# Reading an antibody interface with a PIN family toxin

The target is the toxin component of a bacterial toxin-antitoxin system, from the PIN family: MRPLRVVFDTNVYISAALFGRRAETVMQLASAGQIQLITSEVILAELERKLWEKMGWSESRAQLFSDTIRGLAEIIAPEIRLDVVPDDEGDNRIVECAVAGEANLIVTFDKDLLRLKSYKMIGIITPRQLTFYGLGDE

The starting binder is an antibody Fv: VH: QVQLQESGPGLVKPSETLSLTCTVSGFTDDYILIHWVRQAPGKGLEWLGVIDDLGYTKYNTPFTSRLTISVDTSKNQFSLKLSSVTAADTAVYYCARLETGLGDHWGQGTLVTVSS VL: EIVLTQSPDFQSVTPKEKVTITCRASQSVGDELHWYQQKPDQSPKLLIKHASTLASGIPSRFSGSGSGTDFTLTINSLEAEDAATYYCQQQLDTPLTFGQGTKLEIK

Backbone model:
């Protein structure tokens, strides 16, 4: 059975790096091959920028973290632009990656994305909701 | 421009709860991290914890049983509560953005004195 | 927890002199070590980020060096306004920690 194809919002990665718990569990599912992470260089560039800006990580530390994700994920290069969330280009880059990568799920904390519940049969859920798919609890 | 301002009572009685608010403005980001740091008179800086705008927290180990940090994003306010205070909790309390890529932003600090 | 130990705790110095403050970490922090200046009744101010990078608006007489566990803040040709307390801070891992501080006074 193929693992679910999942795109993470950049803040899910940041939460895993800083707070652990639900976001760390989701990263563990990916490293164990229970889900297939999907991402793009645009998303990874935004993640590195946020790690540098928000958490004070050096460029080399942020690069190392994104390189770890590249080792776990399938990298997608979307060829179209979407405007699903008019006031949030970062959210649009998430949705574009999910569409181009044929993702089953977008995992996010973003309330505006979560309010949509789905986009073109792609489910939009929290990290807590994903752990019930992969591990059954927690 | 980013601004942070602490507010709350300057005097708290022993065994009561210290309660502070940090009001933030000028953030353009879609993900906000706020740190709390305190400094006892004549002493060094002590990190208390961090919260994001989703309400996830991490606390310094000695404070895990007494400290609660919370957020109300509708008011752009971050709150700190420290229960069962003693004279050792007398300090200047800061809220801060410790984001070295964008530069640090600290509130002005607010002195809280624990005294009967 | 990563403990940062500064040396010296206190130093009284003459203007124009070179000042060196050290910070030792209990385990490697790579280059995730920052230096802060705090003047009386003021909030801390970032001086040096990532061990050696000068923060925006900071005079070039300040510099930082080191990596891993041993770090140095240097003030070349001390000025009167540099009288302050200086802290190192690591941002590699939570809990974030500060050194105990180094107070500089002007003779």
């Amino acid at each position: 059975m193929r693992p679910l194809r999942v795109v993470f919002d950049t803040n899910v990665y940041i939460s895993a790096a800083l707070f652990g718990r639900r976001a760390e569990t989701v990263m563990q599912l990916a490293s164990a091959g229970q889900i297939q992470l999907i991402t793009s260089e645009v998303i990874l560039a935004e993640l590195e920028r946020k790690l540098w800006e928000k958490m004070g990580w050096s460029e080399s530390r942020a690069q190392l973290f994104s390189d770890t994700i590249r080792g776990l994920a399938e990298i997608i290069a979307p060829e179209i632009r979407l405007d699903v969330v008019p006031d949030d280009e970062g959210d649009n880059r998430i949705v574009e990656c999910a569409v181009a990568g044929e993702a089953n799920l977008i995992v996010t904390f973003d309330k505006d994305l979560l309010r949509l519940k789905s986009y073109k049969m792609i489910g939009i859920i929290t990290p807590r909701q994903l752990t019930f798919y992969g591990l059954g609890d927690e | 421009q980013v601004q942070l301002q602490e507010s709350g009572p300057g005097l708290v009685k022993p065994s009561e709860t210290l309660s502070l608010t940090c009001t933030v403005s000028g953030f353009t980001d879609d993900y906000i991290l706020i740190h709390w740091v305190r400094q006892a008179p004549g002493k060094g800086l002590e990190w208390l914890g961090v919260i994001d705008d989703l309400g996830y927290t991490k606390y310094n180990t000695p404070f895990t049983s007494r400290l609660t940090i919370s957020v109300d994003t509708s008011k752009n306010q971050f709150s700190l509560k420290l229960s069962s205070v003693t004279a050792a909790d007398t300090a200047v309390y800061y809220c801060a953005r410790l984001e070295t890529g964008l530069g640090d932003h600290w509130g002005q600090g607010t002195l809280v004195t624990v005294s009967s | 927890e990563i403990v940062l130990t500064q040396s010296p705790d206190f130093q009284s110095v003459t203007p124009k002199e070179k000042v060196t403050i050290t910070c030792r970490a209990s385990q490697s922090v790579g280059d995730e070590l920052h230096w802060y200046q705090q003047k009386p009744d003021q909030s801390p101010k970032l001086l040096i980020k990532h061990a050696s990078t000068l923060a925006s608006g900071i005079p070039s007489r300040f510099s930082g060096s080191g990596s891993g566990t041993d770090f140095t803040l240097t003030i070349n040709s001390l000025e009167a306004e540099d009288a302050a307390t200086y802290y190192c801070q690591q941002q590699l891992d939570t809990p974030l920690t500060f050194g105990q501080g180094t107070k500089l006074e002007i003779k």

The site is mostly helical. It includes hydrophobic I14, L18, F19 and M55, along with loop residue F109, and a charge-rich stretch from E46 to R61 that takes in the G56–W57–S58 loop.

Binder residues carry H: for the heavy chain or L: for the light chain, numbered sequentially along each; target residues have no prefix. All structures and binding effects here are computed, and none is measured.

## Round 1

What verdict would you give D to L at position H:52?

Prediction: Unfavourable; computed binding falls sharply.

H:D52 in CDR-H2 rests against F19. Leucine might seem a natural partner for that ring, but the variant cannot be placed reliably on the target, so its contacts offer no explanation. The starting design remains the running best.

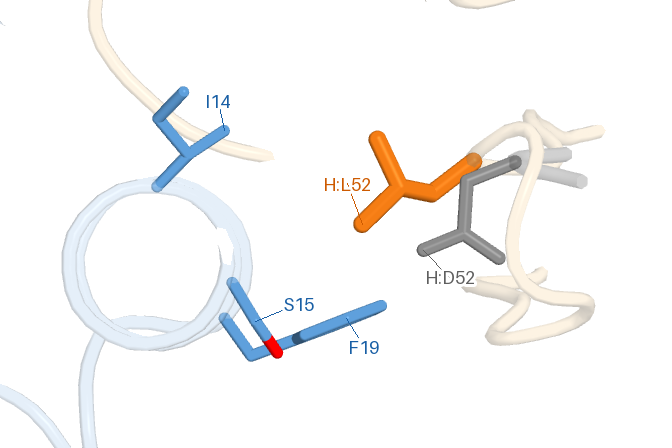
D to L at H:52 near I14, S15 and F19, with the old side chain gray, the new one orange and target residues blue. Throughout, dashed lines are the polar contacts of just the one model drawn; the text follows the consensus of the predictions, so the two can differ.

## Round 2

Where does L to F at position H:33 land relative to the running best?

Prediction: On par.

H:L33 in CDR-H1 touches L18 and F19, whereas phenylalanine meets I14, L18 and M55. Elsewhere, two hydrogen bonds disappear and a salt bridge forms. One set of hydrophobic contacts seems to substitute for another, and leucine stays.

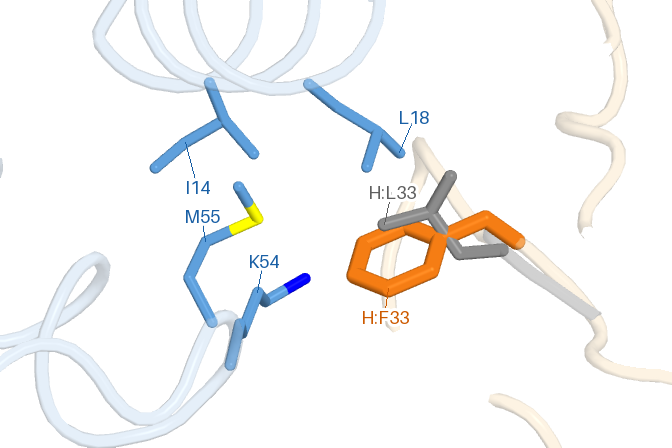
L to F at H:33 near I14, L18, K54 and M55, with the old binder laid onto the new pose.

## Round 3

Should T to F at position H:57 be considered a gain-of-binding mutation?

Prediction: No, the expected effect is neutral.

Both residues only graze F19 from CDR-H2, so the larger ring apparently finds little extra surface to cover. A backbone hydrogen bond between H:G101 and W52 also drops out. Threonine is retained.

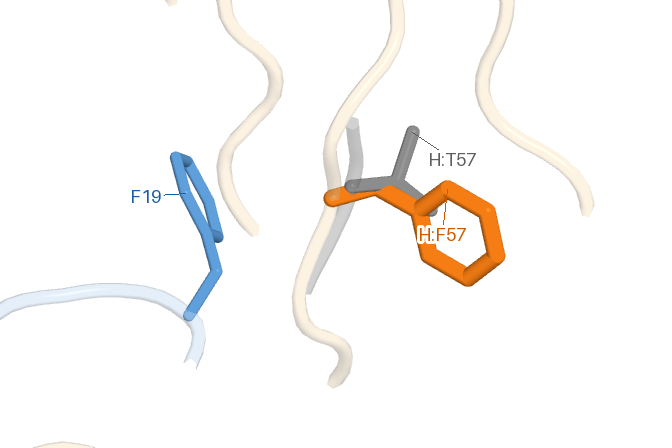
T to F at H:57 beside F19.

## Round 4

Does combining L to Q at position H:33 with H to I at position L:50 impair binding?

Prediction: Yes, modelled binding is severely impaired.

Glutamine puts a polar group where leucine meets L18 and F19. Isoleucine replaces a CDR-L2 histidine that hydrogen-bonds to the backbone of G56 and S58 and lies against W57. No dependable pose emerges, and either mutation or both could be responsible. Neither is kept.

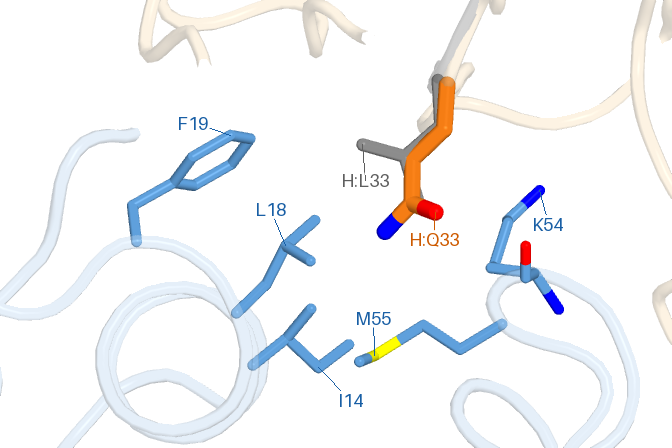
L to Q at H:33 near I14, L18, F19, K54 and M55, with the variant laid onto the earlier design's pose.

## Round 5

How would you judge L to P at position H:33?

Prediction: Unfavourable; expected binding goes down.

The variant's placement is uncertain, so any explanation is tentative. Proline has less reach than leucine toward L18 and F19, and it constrains the backbone, which may reshape CDR-H1. The running best is unchanged.

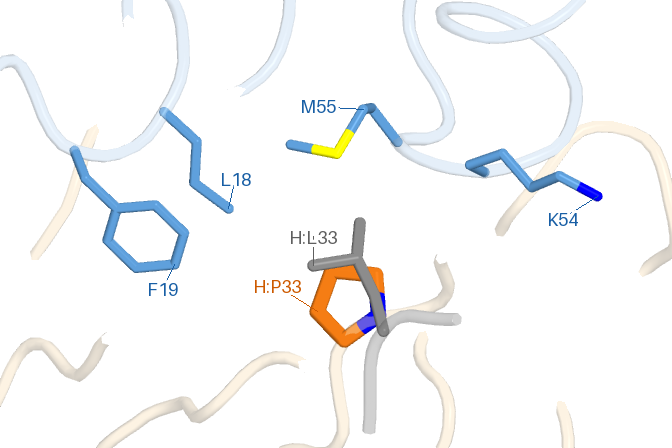
L to P at H:33 near L18, F19, K54 and M55.

## Round 6

Where does Y to H at position H:56 stand against the running best?

Prediction: Above it.

Like tyrosine, histidine sits against F19 and F109 from CDR-H2, and H:L33 now also reaches M55. The smaller ring may let this hydrophobic region settle more closely, although its own partners are unchanged. The variant becomes the running best.

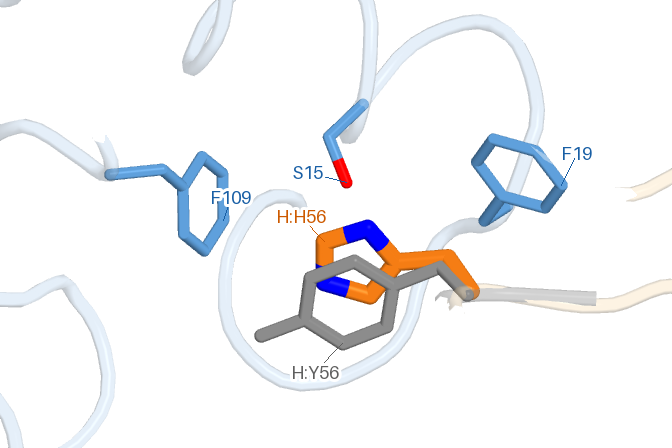
Y to H at H:56 near S15, F19 and F109.

## Round 7

Does H to E at position L:50 count as a gain-of-binding mutation?

Prediction: No, it brings a large loss of computed binding.

Histidine hydrogen-bonds to the backbone of G56 and S58 and leans on W57 and S58. Glutamate merely brushes G56, and L:Q91 loses its bond to the M55 backbone. A carboxylate offers neither a flat aromatic face nor a hydrogen-bond donor, which plausibly explains the loss. Histidine stays.

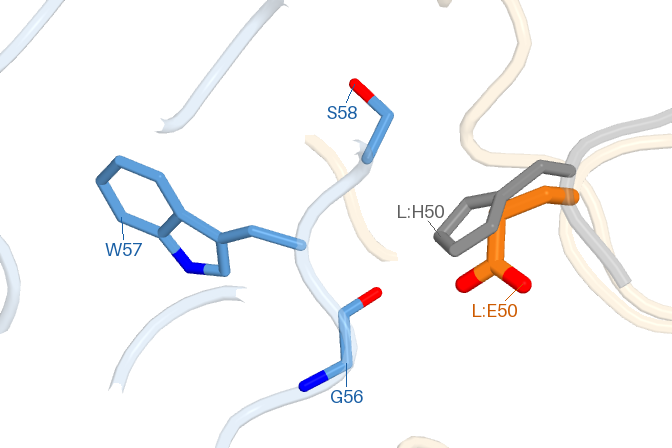
H to E at L:50 beside G56, W57 and S58.

## Round 8

Does G to Y at position H:101 impair binding?

Prediction: Yes, modelled binding weakens.

H:G101 in CDR-H3 makes a backbone-to-backbone hydrogen bond with W52. Tyrosine trades it for packing against W52 and E53, while H:L102 loses touch with E53. Glycine's small size may allow a close approach that the ring prevents, and the mutation is dropped.

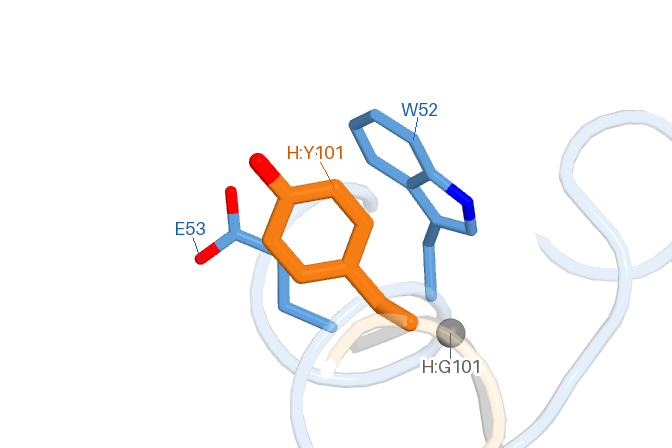
G to Y at H:101 beside W52 and E53.

## Round 9

What is your verdict on L to Y at position L:96?

Prediction: Favourable; expected binding goes up.

This CDR-L3 leucine has no lasting contact with the target. Tyrosine just reaches L18, and L:E32 gains a salt bridge with R61. So light a touch hardly explains the gain alone; the ring may also support neighbouring loops. L:Y96 joins H:H56 in the running best.

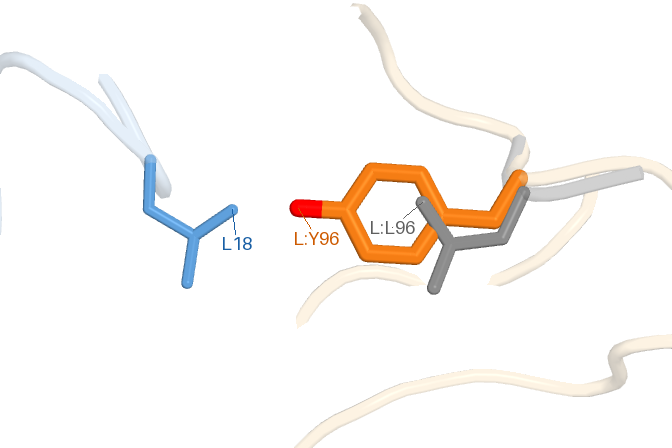
L to Y at L:96 near L18.

## Round 10

Where does L to S at position H:33 land relative to the running best?

Prediction: Far below it.

Leucine now contacts L18, F19 and M55, while serine holds on to none of them. Since phenylalanine is tolerated and proline fares worse, the position appears to need a hydrophobic side chain with enough reach. Leucine remains.

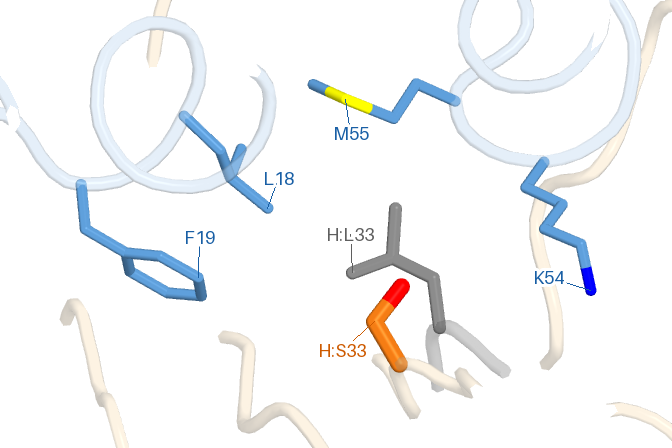
L to S at H:33 near L18, F19, K54 and M55.

## Round 11

With H:H56 and L:Y96 present, is T to F at position H:57 a gain-of-binding mutation?

Prediction: No, computed binding is about level.

Here the backbone of H:T57 hydrogen-bonds to R21. Phenylalanine only skims F19 and R21, and H:V50 loses contact with F19. These changes seem to cost little overall, echoing round 3. The mutation is not carried forward.

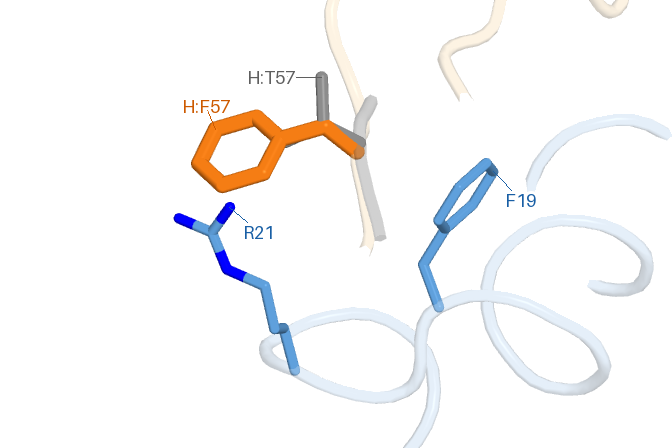
T to F at H:57 near F19 and R21.

## Round 12

Does D to E at position H:30 impair binding?

Prediction: No; modelled binding is left intact.

H:D30 in CDR-H1 lies at the fringe of R49, K50 and K54. The longer glutamate reaches K54 and forms a salt bridge, yet brings no clear benefit, perhaps because water competes for both charges. Aspartate stays.

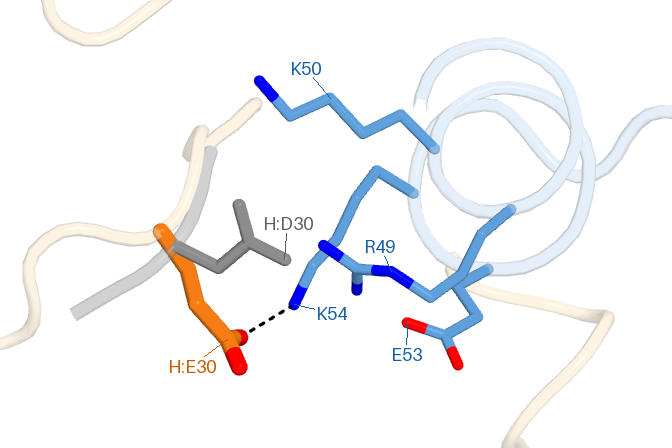
D to E at H:30 near R49, K50, E53 and K54.

## Round 13

How would you judge D to L at position H:52 in the present running best?

Prediction: Unfavourable; expected binding drops steeply.

This time there is a pose to inspect: leucine keeps the F19 contact and adds M55, while H:H56 gains a hydrogen bond to S15. These contacts do not explain the loss. Aspartate may help hold CDR-H2 in shape, which would also fit round 1, and it is retained.

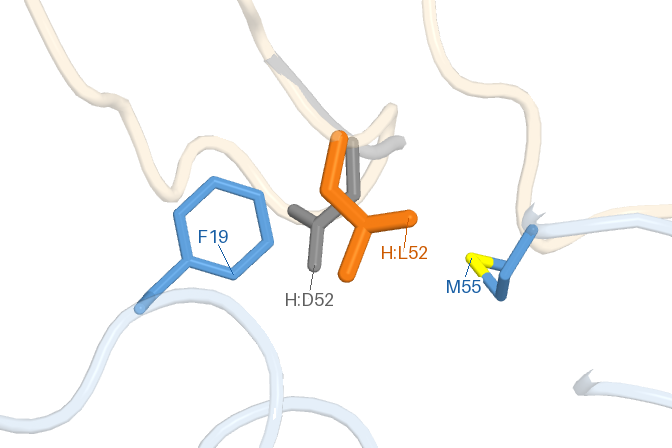
D to L at H:52 beside F19 and M55.

## Round 14

Where does E to V at position H:99, together with D to N at position L:93, land relative to the running best?

Prediction: Above it.

H:E99 in CDR-H3 rests on K54, whereas valine only brushes M55 and G56. Neither residue at L:93 in CDR-L3 engages the target consistently, and L:E32 loses a hydrogen bond to S58, so the contacts leave the gain unexplained. Removing two negative charges might lower the cost of shedding water, but neither mutation can be credited alone. Both are carried forward.

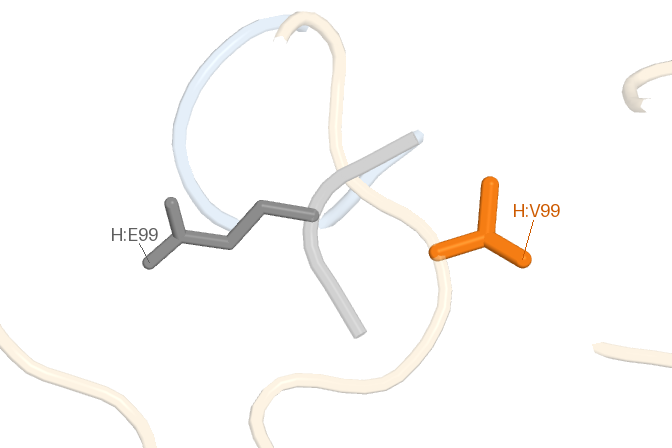
E to V at H:99, with the old binder laid onto the new pose and no target residue close enough to draw.

## Round 15

Should E to F at position L:32 be considered a gain-of-binding mutation?

Prediction: No, it loses a great deal of computed binding.

L:E32 in CDR-L1 hydrogen-bonds to the S58 backbone and pairs with the charge of R61. Phenylalanine lies against W57, S58 and R61 but makes neither polar interaction, and several heavy-chain contacts shift. The added packing seems a poor substitute, and glutamate stays.

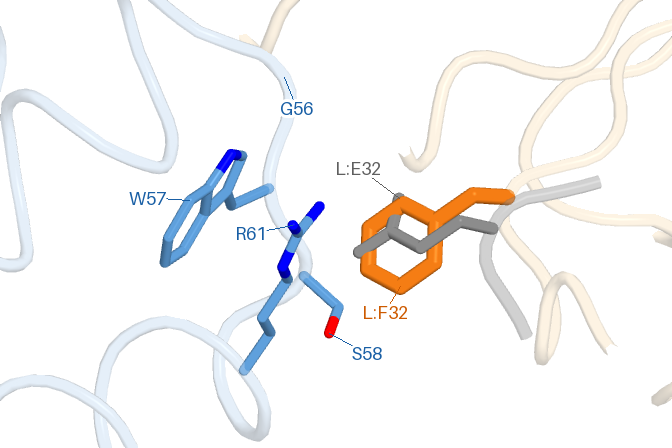
E to F at L:32 near G56, W57, S58 and R61.

## Round 16

Does Y to E at position L:96 impair binding?

Prediction: Yes, modelled binding is greatly weakened.

Glutamate gives up tyrosine's light touch on L18, and H:L102 loses W52, although contacts to K54 and S58 appear elsewhere. Leucine also lacks steady contact here, so the larger problem may be a charge placed near hydrophobic surface. Tyrosine is kept.

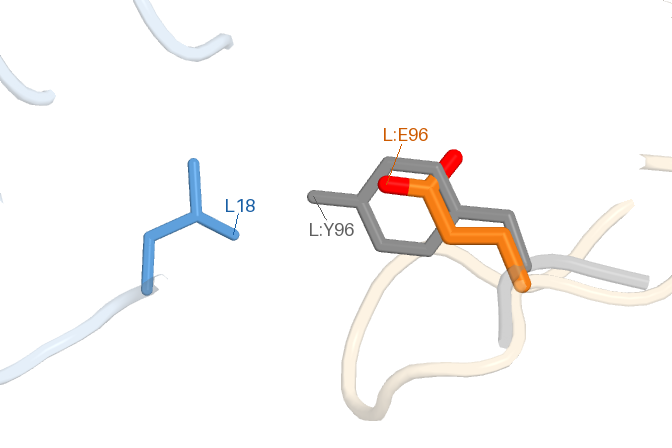
Y to E at L:96 near L18.

## The overall best design

The round 14 variant ranks highest, with predicted binding far above the start. It carries Y to H at H:56, E to V at H:99, D to N at L:93 and L to Y at L:96, and its interface is modelled with confidence.

Its sequence is: VH: QVQLQESGPGLVKPSETLSLTCTVSGFTDDYILIHWVRQAPGKGLEWLGVIDDLGHTKYNTPFTSRLTISVDTSKNQFSLKLSSVTAADTAVYYCARLVTGLGDHWGQGTLVTVSS VL: EIVLTQSPDFQSVTPKEKVTITCRASQSVGDELHWYQQKPDQSPKLLIKHASTLASGIPSRFSGSGSGTDFTLTINSLEAEDAATYYCQQQLNTPYTFGQGTKLEIK

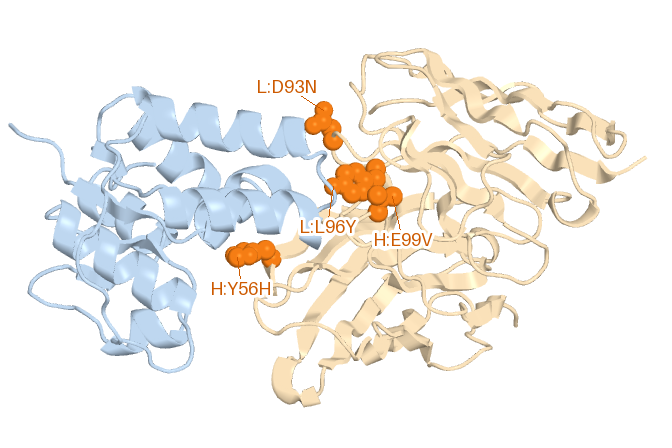
The whole final complex, with the target pale blue, the binder pale orange and side chains that differ from the start as orange spheres.

## What this target wants from a binder

At the hydrophobic patch, the predictions favour a sizeable nonpolar side chain at H:33, either leucine or phenylalanine, against L18 and M55. They prefer histidine to tyrosine at H:56, beside F19 and F109, and tyrosine at L:96 near L18. At H:52 they strongly prefer aspartate to leucine, despite the neighbouring F19.

Along W52 to R61, they favour specific polar contacts: glycine at H:101 for a backbone bond to W52, histidine at L:50 for the G56–S58 loop, and glutamate at L:32 for S58 and R61. Uncharged H:V99 and L:N93 are favoured as a pair, while the mutations tried at H:30 and H:57 make little difference.

The predictions argue against serine or proline at H:33, glutamate at L:50 or L:96, and aromatic bulk that displaces hydrogen bonds at H:101 or L:32.